# A nanobody against a stress-response A/B barrel protein

A lone glutamate stood out among the arginines and uncharged side chains of the binding site, a helical face of a stress-response A/B barrel domain-containing protein from Porphyromonadaceae. The binder was a nanobody. All structures were modelled, and each outcome came from comparing predicted interfaces, with nothing measured.

Target: MLRHIVLFALDGFPTPGDKQRHLLRIKTSLEVLPQEINVLNSLSVRLNVNHEEEYDFLLEAEFNCEDCLKAYQDHPLHQRVIEDFVKPYLKSRACVDYIL

Starting nanobody: QVQLQESGGGLVQAGGSLRLSCAASGNIYTIYYDGWYRQAPGKERELVASISIFDITDYADSVKGRFTISRDNAKNTVYLQMNSLKPEDTAVYYCAAMLPGVTKSLIYNPAAWAYWGQGTQVTVSS

Predicted structure:
């Protein structure tokens, strides 16, 4: 069992309200991916309530294997979410993968 | 809290066209599926068309090739273009929204949809 943990910091929004709405859209689009991507066992997005920290949200995903993680990362719907909603605003990213 | 409001219903002759609109407001960024249901007199509600957050569409067999669902994200509006209308299409049409916490295979079950419009009457005369 592989666990994939990613922290994201986003920037470049016109207003704090625009950022908040965008984060909700990211959360919804990512959290439905387990219904669309067979190799993805689960995915959750947690919005950071500590506004003094740099990171805006945490992604936690679970896979059976490293090849499953790669297939997820290469999946067209995952790539669509990243390219359309994350990459244009991405300030920083940190990732930890571990095996259970 | 999502509010949905339909418009564009009316009376049309068989073979004609109508375009229904569903304006959405509130926490609309949490919607997984948008859909159009219809209910004819004495019948149960049935899914007519659906569109996912990824623009994946599905249609009832009875409307395939005649109806098109679309979404304008800038206007927060979902449309149902209805062409080649038949008397059998006469019904109250409802727009609805489904949230992520429900399995997508349940899009055919009215109970799985969290938010509903009030409905708009479509009448197709022969």
């Amino acid at each position: 069992m592989l666990r994939h943990i990613v922290l994201f910091a986003l920037d470049g929004f016109p207003t704090p309200g625009d950022k908040q709405r965008h984060l909700l859209r990211i959360k919804t689009s990512l959290e439905v991916l387990p219904q669309e991507i067979n190799v993805l066992n689960s995915l959750s997005v947690r919005l950071n309530v500590n506004h003094e920290e740099e990171y805006d949200f945490l992604l936690e995903a679970e896979f059976n294997c490293e090849d499953c993680l790669k297939a997820y990362q290469d999946h067209p719907l995952h790539q669509r979410v990243i390219e359309d909603f994350v990459k244009p605003y991405l300030k920083s990213r940190a990732c930890v993968d571990y095996i259970l | 809290q999502v509010q949905l409001q339909e418009s564009g219903g009316g009376l049309v002759q068989a073979g004609g066209s109508l375009r229904l609109s569903c304006a959405a407001s509130g926490n609309i960024y949490t919607i997984y599926y948008d859909g159009w249901y219809r209910q004819a007199p004495g019948k149960e509600r049935e899914l007519v068309a659906s569109i996912s957050i990824f623009d994946i569409t599905d249609y009832a067999d009875s409307v395939k090739g005649r109806f098109t669902i679309s979404r304008d994200n800038a206007k927060n509006t979902v449309y149902l273009q209805m062409n080649s209308l038949k008397p059998e299409d006469t019904a109250v049409y409802y727009c609805a929204a489904m949230l992520p916490g429900v399995t997508k295979s349940l899009i055919y079950n009215p109970a799985a949809w969290a938010y509903w419009g009030q409905g708009t009457q479509v009448t197709v005369s022969s």

Numbering runs sequentially along each chain rather than by an antibody scheme. Each trial mutated the best design so far, called the template. Mutated residues always belonged to the binder, and their contact partners to the target.

## Trial 1: Tyr32→Asn/Lys104→Thr

Tyr32, in CDR1, lay against Val32 and Gln35 and hydrogen-bonded to Glu36. Lys104, in CDR3, made a backbone hydrogen bond to Gln35 and a salt bridge with Glu36. The predicted effect on binding was strongly unfavorable. No reliable pose emerged, perhaps because the shorter, neutral replacements left Glu36 without its polar partners.

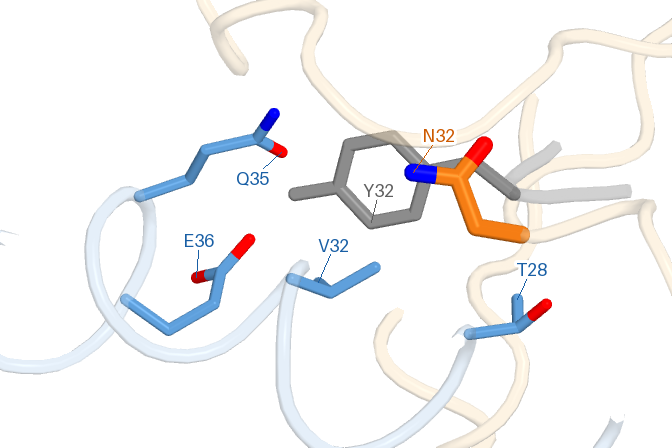
Tyr32→Asn near target Thr28, Val32, Gln35 and Glu36, with the old side chain gray, the new one orange and target residues blue. Dashes in these pictures mark polar contacts in a single prediction; some don't hold up in repeat predictions, and the text doesn't count them.

## Trial 2: Tyr29→Asp/Ile53→Ala

Tyr29, in CDR1, rested on Arg21, Leu24 and Arg25, with a backbone hydrogen bond to Thr28. Ile53, in CDR2, covered Thr28 and Ser29. Swapping in the pair left a much weaker predicted binder. Its placement was uncertain, plausibly because both mutations removed nonpolar surface.

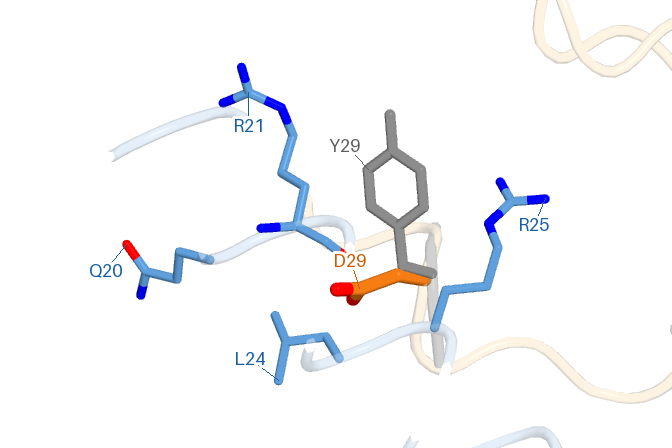
Tyr29→Asp, laid onto the template's pose, near target Gln20, Arg21, Leu24 and Arg25.

## Trial 3: Tyr32→Phe/Ile53→Val

These mutations trimmed the hydroxyl from Tyr32, which bonded to Glu36, and a carbon from Ile53, which met Thr28 and Ser29. Predicted binding fell steeply. The complex could not be modelled confidently, suggesting that at least one position tolerated little change.

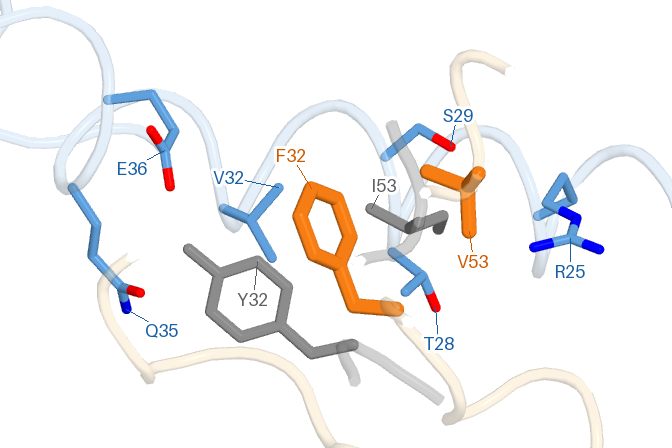
Tyr32→Phe/Ile53→Val with target Arg25, Thr28, Ser29, Val32, Gln35 and Glu36.

## Trial 4: Ile53→Asn/Asp55→Gln

Ile53 sat on Thr28 and Ser29, while Asp55 formed a salt bridge with Arg80. Judged against the template, the pair conferred greatly diminished predicted binding. No dependable pose remained. Losing either the nonpolar contact or the charge pairing could have been responsible.

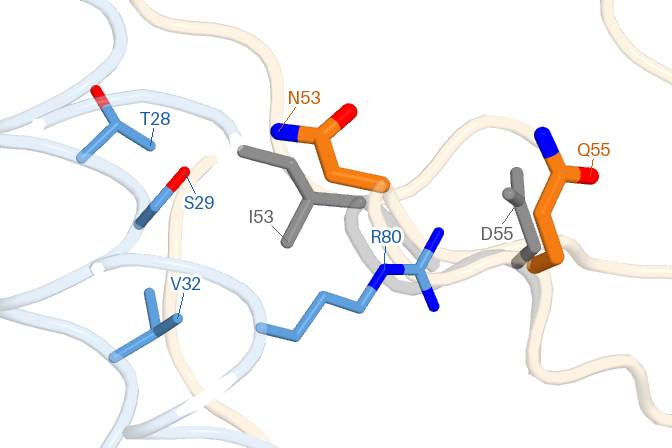
Ile53→Asn/Asp55→Gln, laid onto the template's pose, with target Thr28, Ser29, Val32 and Arg80.

## Trial 5: Thr30→Asp/Asp58→Asn

Thr30 only grazed Thr28, and Asp58 had no lasting contact. The variant was predicted to bind less strongly. The new residues behaved like the old, but in CDR3, Pro100 and Lys104 lost their backbone hydrogen bonds to Gln35 while Gly101 gained one. That distant shift may have mattered, though its cause was unclear.

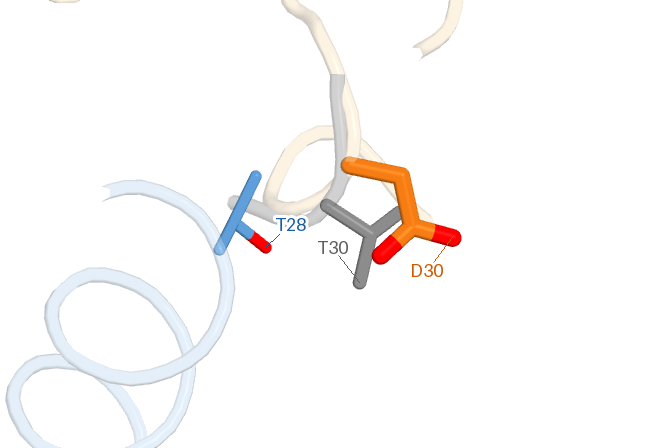
Thr30→Asp beside target Thr28.

## Trial 6: Pro100→Ala/Thr103→Asn

Pro100 pressed against Val32 and made a backbone hydrogen bond to Gln35, which Thr103 merely brushed. The computed effect on binding was favorable, and this variant became the template. Ala100 only skimmed Thr28 and Val32, Asn103 still brushed Gln35, and the binder's Phe54 came away from Ser29. These contacts did not explain the gain. Removing proline's backbone constraint may have let CDR3 settle, but neither mutation was tested alone.

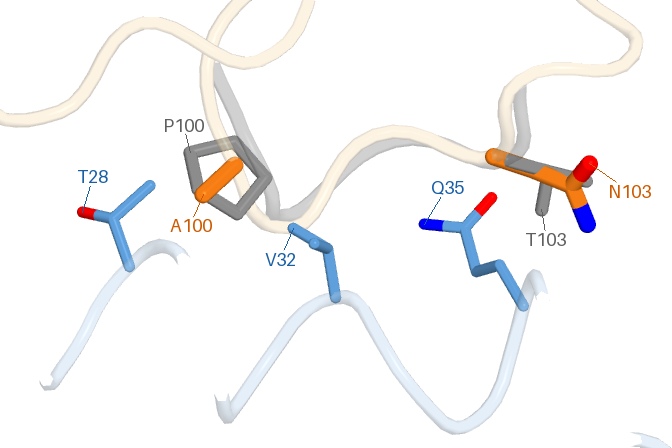
Pro100→Ala/Thr103→Asn with target Thr28, Val32 and Gln35.

## Trial 7: Thr30→Asp/Tyr33→Ile

Thr30 and Tyr33 made only glancing contact with Thr28 and Glu36, respectively. Swapping in the pair left an about equally good predicted binder, and the template was kept. Asp30 still grazed Thr28 and Ile33 had no steady partner, consistent with both positions being peripheral.

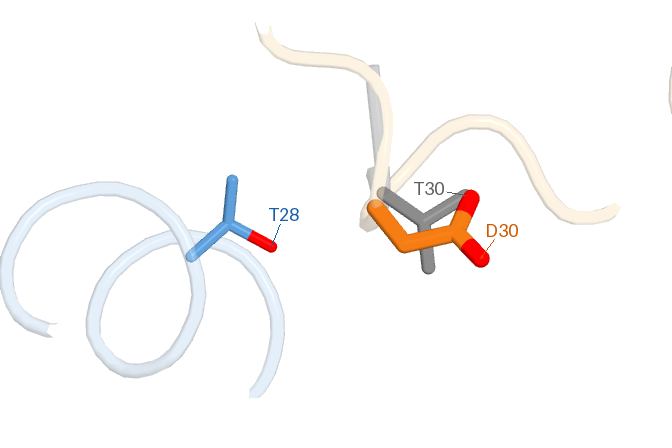
Thr30→Asp next to target Thr28.

## Trial 8: Ile53→Gln/Asn103→Ser

Ile53 lay over Thr28 and Ser29, whereas Asn103 scarcely reached Gln35. With these mutations, predicted binding dropped sharply. The pose became unreliable. Since position 103 contributed little contact, the likelier cause was exchanging isoleucine's branched hydrocarbon for a flexible, polar side chain.

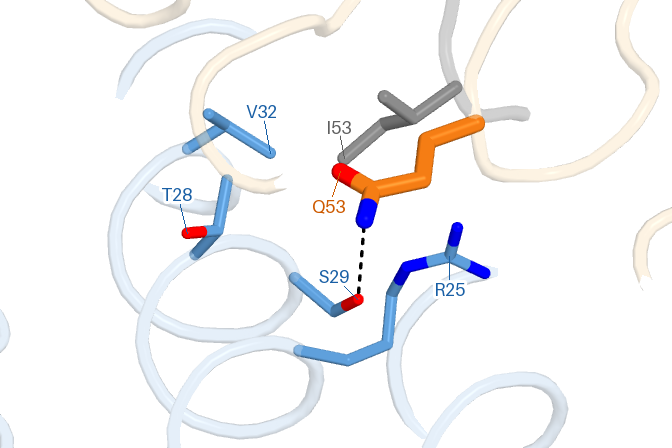
Ile53→Gln with target Arg25, Thr28, Ser29 and Val32.

## Trial 9: Tyr32→Phe/Ile53→Leu

Tyr32 contacted Val32, Gln35 and Glu36, and Ile53 contacted Thr28 and Ser29. Relative to the template, modelled binding was greatly diminished. No convincing complex formed. Leucine matches isoleucine in size but branches differently, so either altered shape or the missing tyrosine hydroxyl could have been costly.

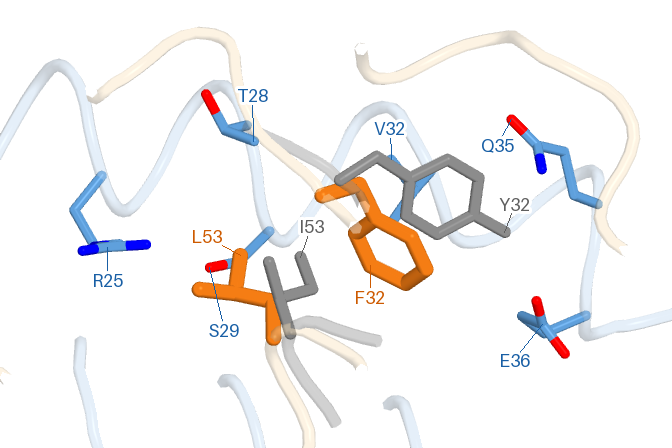
Tyr32→Phe/Ile53→Leu with target Arg25, Thr28, Ser29, Val32, Gln35 and Glu36.

## Trial 10: Tyr29→Glu/Tyr32→Phe

Tyr29 spanned Arg21, Leu24 and Arg25, and Tyr32 bonded to Glu36. The variant was expected to bind far less strongly. Its position was unresolved. Glutamate could in principle pair with the arginines, but that apparently did not offset losing one ring and the other's hydroxyl.

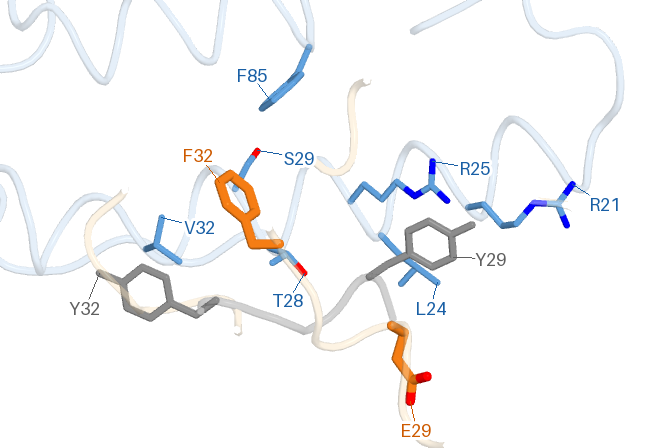
Tyr29→Glu/Tyr32→Phe with target Arg21, Leu24, Arg25, Thr28, Ser29, Val32 and Phe85.

## Trial 11: Tyr32→His/Val102→Leu

Tyr32 leaned on Val32 and Gln35 and reached Glu36, while Val102 made a backbone hydrogen bond to Gln35. The predicted effect was markedly unfavorable. No trustworthy pose appeared. Histidine can donate a hydrogen bond but may have been too short, although leucine could also have disturbed CDR3.

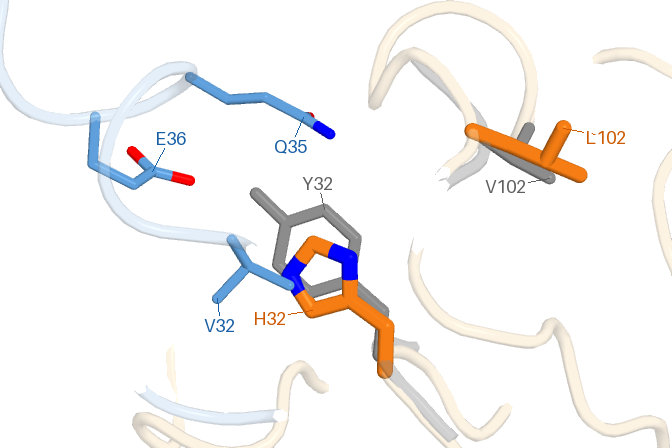
Tyr32→His/Val102→Leu with target Val32, Gln35 and Glu36.

## Trial 12: Tyr33→Ala/Phe54→Ile

Tyr33 brushed Glu36. Phe54 nestled among Val32, Leu33, Glu36, Leu77 and Val81, with a backbone hydrogen bond to Arg80. The swap left a far weaker predicted binder. Ala33 made no steady contact, and Ile54 reached only Ser29 and Val32. The binder's Ile56 gained contact with Glu36, but Tyr32 lost its hold on Gln35 and Glu36. Because position 33 had tolerated a change in trial 7, the likelier cause was isoleucine failing to fill the ring's largely hydrophobic pocket.

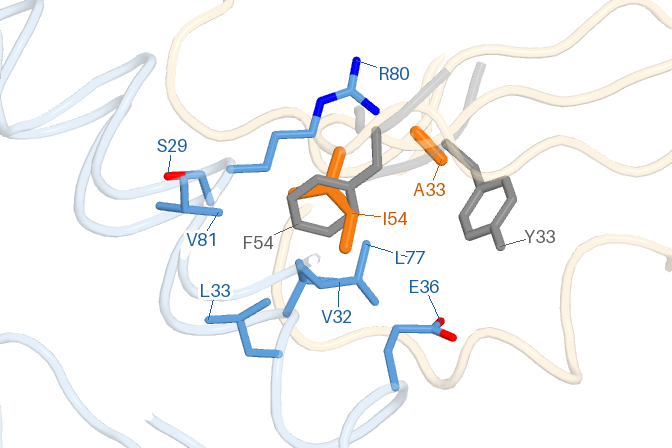
Tyr33→Ala/Phe54→Ile with target Ser29, Val32, Leu33, Glu36, Leu77, Arg80 and Val81.

## Trial 13: Tyr29→Asp/Val102→Tyr

Tyr29 covered Arg21, Leu24 and Arg25, and Val102 held Gln35 through a backbone hydrogen bond. Computed binding went down sharply. The nanobody had no clear placement. Aspartate probably could not replace the ring's broad contact, and added bulk at 102 may have contributed.

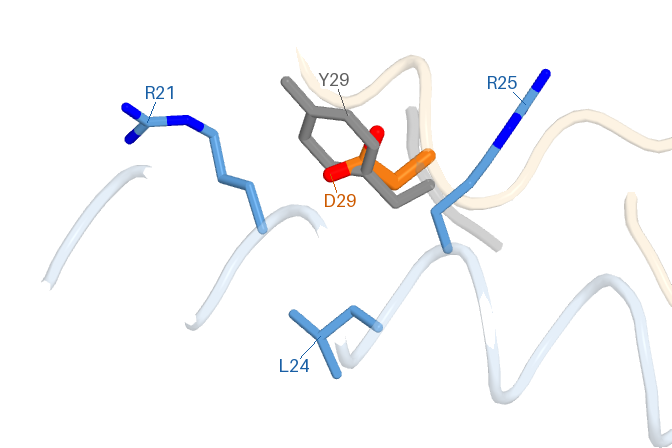
Tyr29→Asp near target Arg21, Leu24 and Arg25.

## Trial 14: Tyr29→His/Lys104→Glu

Tyr29 lay along Arg21, Leu24 and Arg25. Lys104 bonded to Gln35 and both rested on and salt-bridged Glu36. Against the template, the pair conferred much poorer predicted binding. The pose was again uncertain. Glu104 would be expected to repel Glu36, and histidine offered a smaller ring.

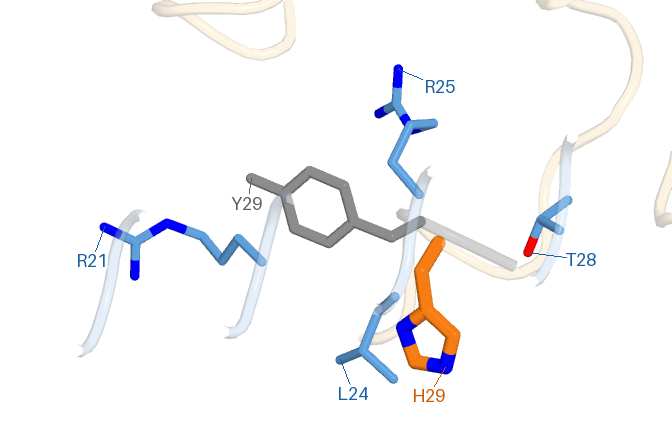
Tyr29→His with target Arg21, Leu24, Arg25 and Thr28.

## Trial 15: Tyr29→Ile/Ile31→Arg

Tyr29 contacted Arg21, Leu24, Arg25 and Thr28, while Ile31 just skimmed Thr28. The variant was predicted to bind much less strongly. Neither new residue held a steady contact. The binder's Thr30 settled on Thr28 and Lys104 on Gln35, while Phe54 left Glu36. Hydrophobicity alone seemed insufficient at 29, perhaps because flat rings lie well against arginines, though Arg31 also brought positive charge toward a basic patch.

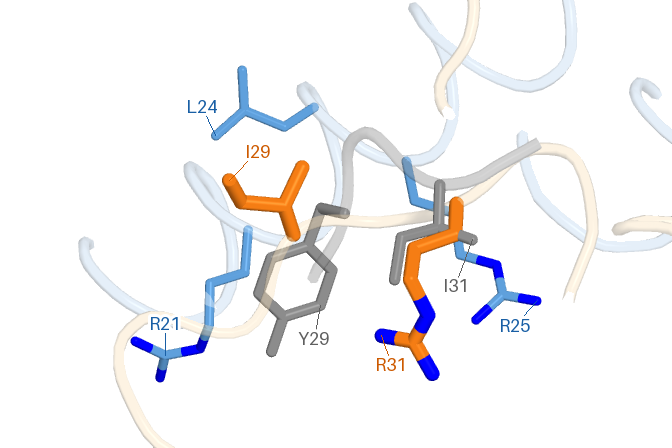
Tyr29→Ile/Ile31→Arg with target Arg21, Leu24 and Arg25.

## Trial 16: Tyr29→Ile/Tyr32→Leu

Together, these tyrosines tracked the target helix from Arg21 to Glu36. The modelled effect on binding was severely unfavorable. No credible pose was found, presumably because aliphatic side chains supplied neither flat rings nor a hydroxyl for Glu36.

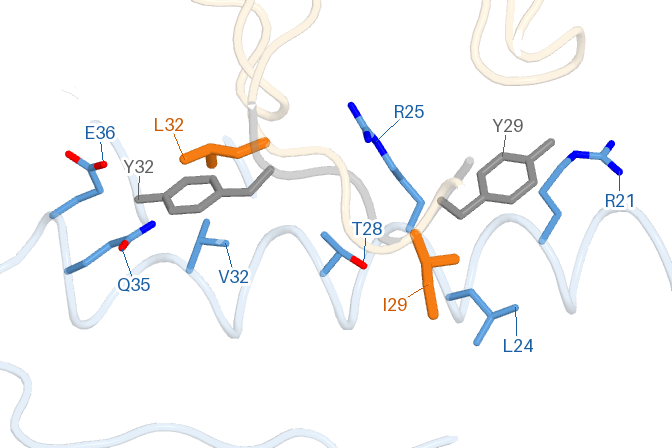
Tyr29→Ile/Tyr32→Leu with target Arg21, Leu24, Arg25, Thr28, Val32, Gln35 and Glu36.

## Trial 17: Asp58→Asn/Tyr108→Trp

Neither Asp58, in CDR2, nor Tyr108, in CDR3, touched the target consistently. Swapping in the pair left a stronger predicted binder, which became the template. The new residues also stayed clear, but Ala100 now sat against Thr28. An indirect adjustment of CDR3 was plausible. Neither mutation could be credited alone, and Asp58→Asn had also been part of the predicted loss in trial 5.

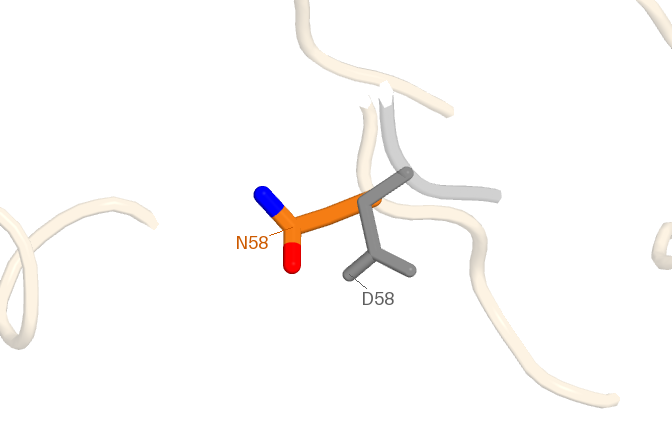
Asp58→Asn, with no target residue close enough to be drawn.

## The final design

The best design carried Asp58→Asn/Pro100→Ala/Thr103→Asn/Tyr108→Trp. It had a confidently modelled interface and was predicted to bind far better than the starting nanobody.

Final nanobody: QVQLQESGGGLVQAGGSLRLSCAASGNIYTIYYDGWYRQAPGKERELVASISIFDITNYADSVKGRFTISRDNAKNTVYLQMNSLKPEDTAVYYCAAMLAGVNKSLIWNPAAWAYWGQGTQVTVSS

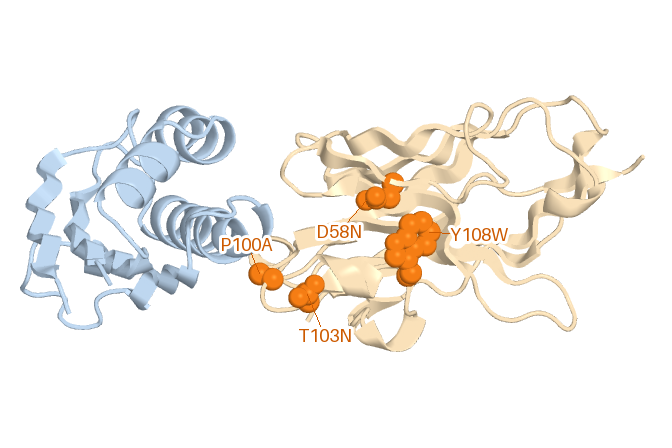
The final complex, with the target pale blue, the binder pale orange and side chains that differ from the start as orange spheres.

## What this target wants from a binder

The predictions favored keeping the binder's aromatic core: Tyr29 across target Arg21, Leu24 and Arg25; Tyr32 against target Val32 and Gln35, with its hydroxyl available to Glu36; and Phe54 in the pocket lined by target Val32, Leu33, Leu77 and Val81. They also favored isoleucine at 53 over target Ser29, an acidic residue at 55 facing Arg80, a basic residue at 104 facing Glu36, and a CDR3 whose Val102 and Lys104 could hydrogen-bond to Gln35.

Because mutations always came in pairs, these preferences were inferences. Still, the predictions argued against shrinking the rings, removing or reversing the paired charges, and even conservative changes at 32 and 53. They favored exploring the margins instead, where Ala100 with Asn103, and Asn58 with Trp108, improved predicted binding while leaving the core side chains intact.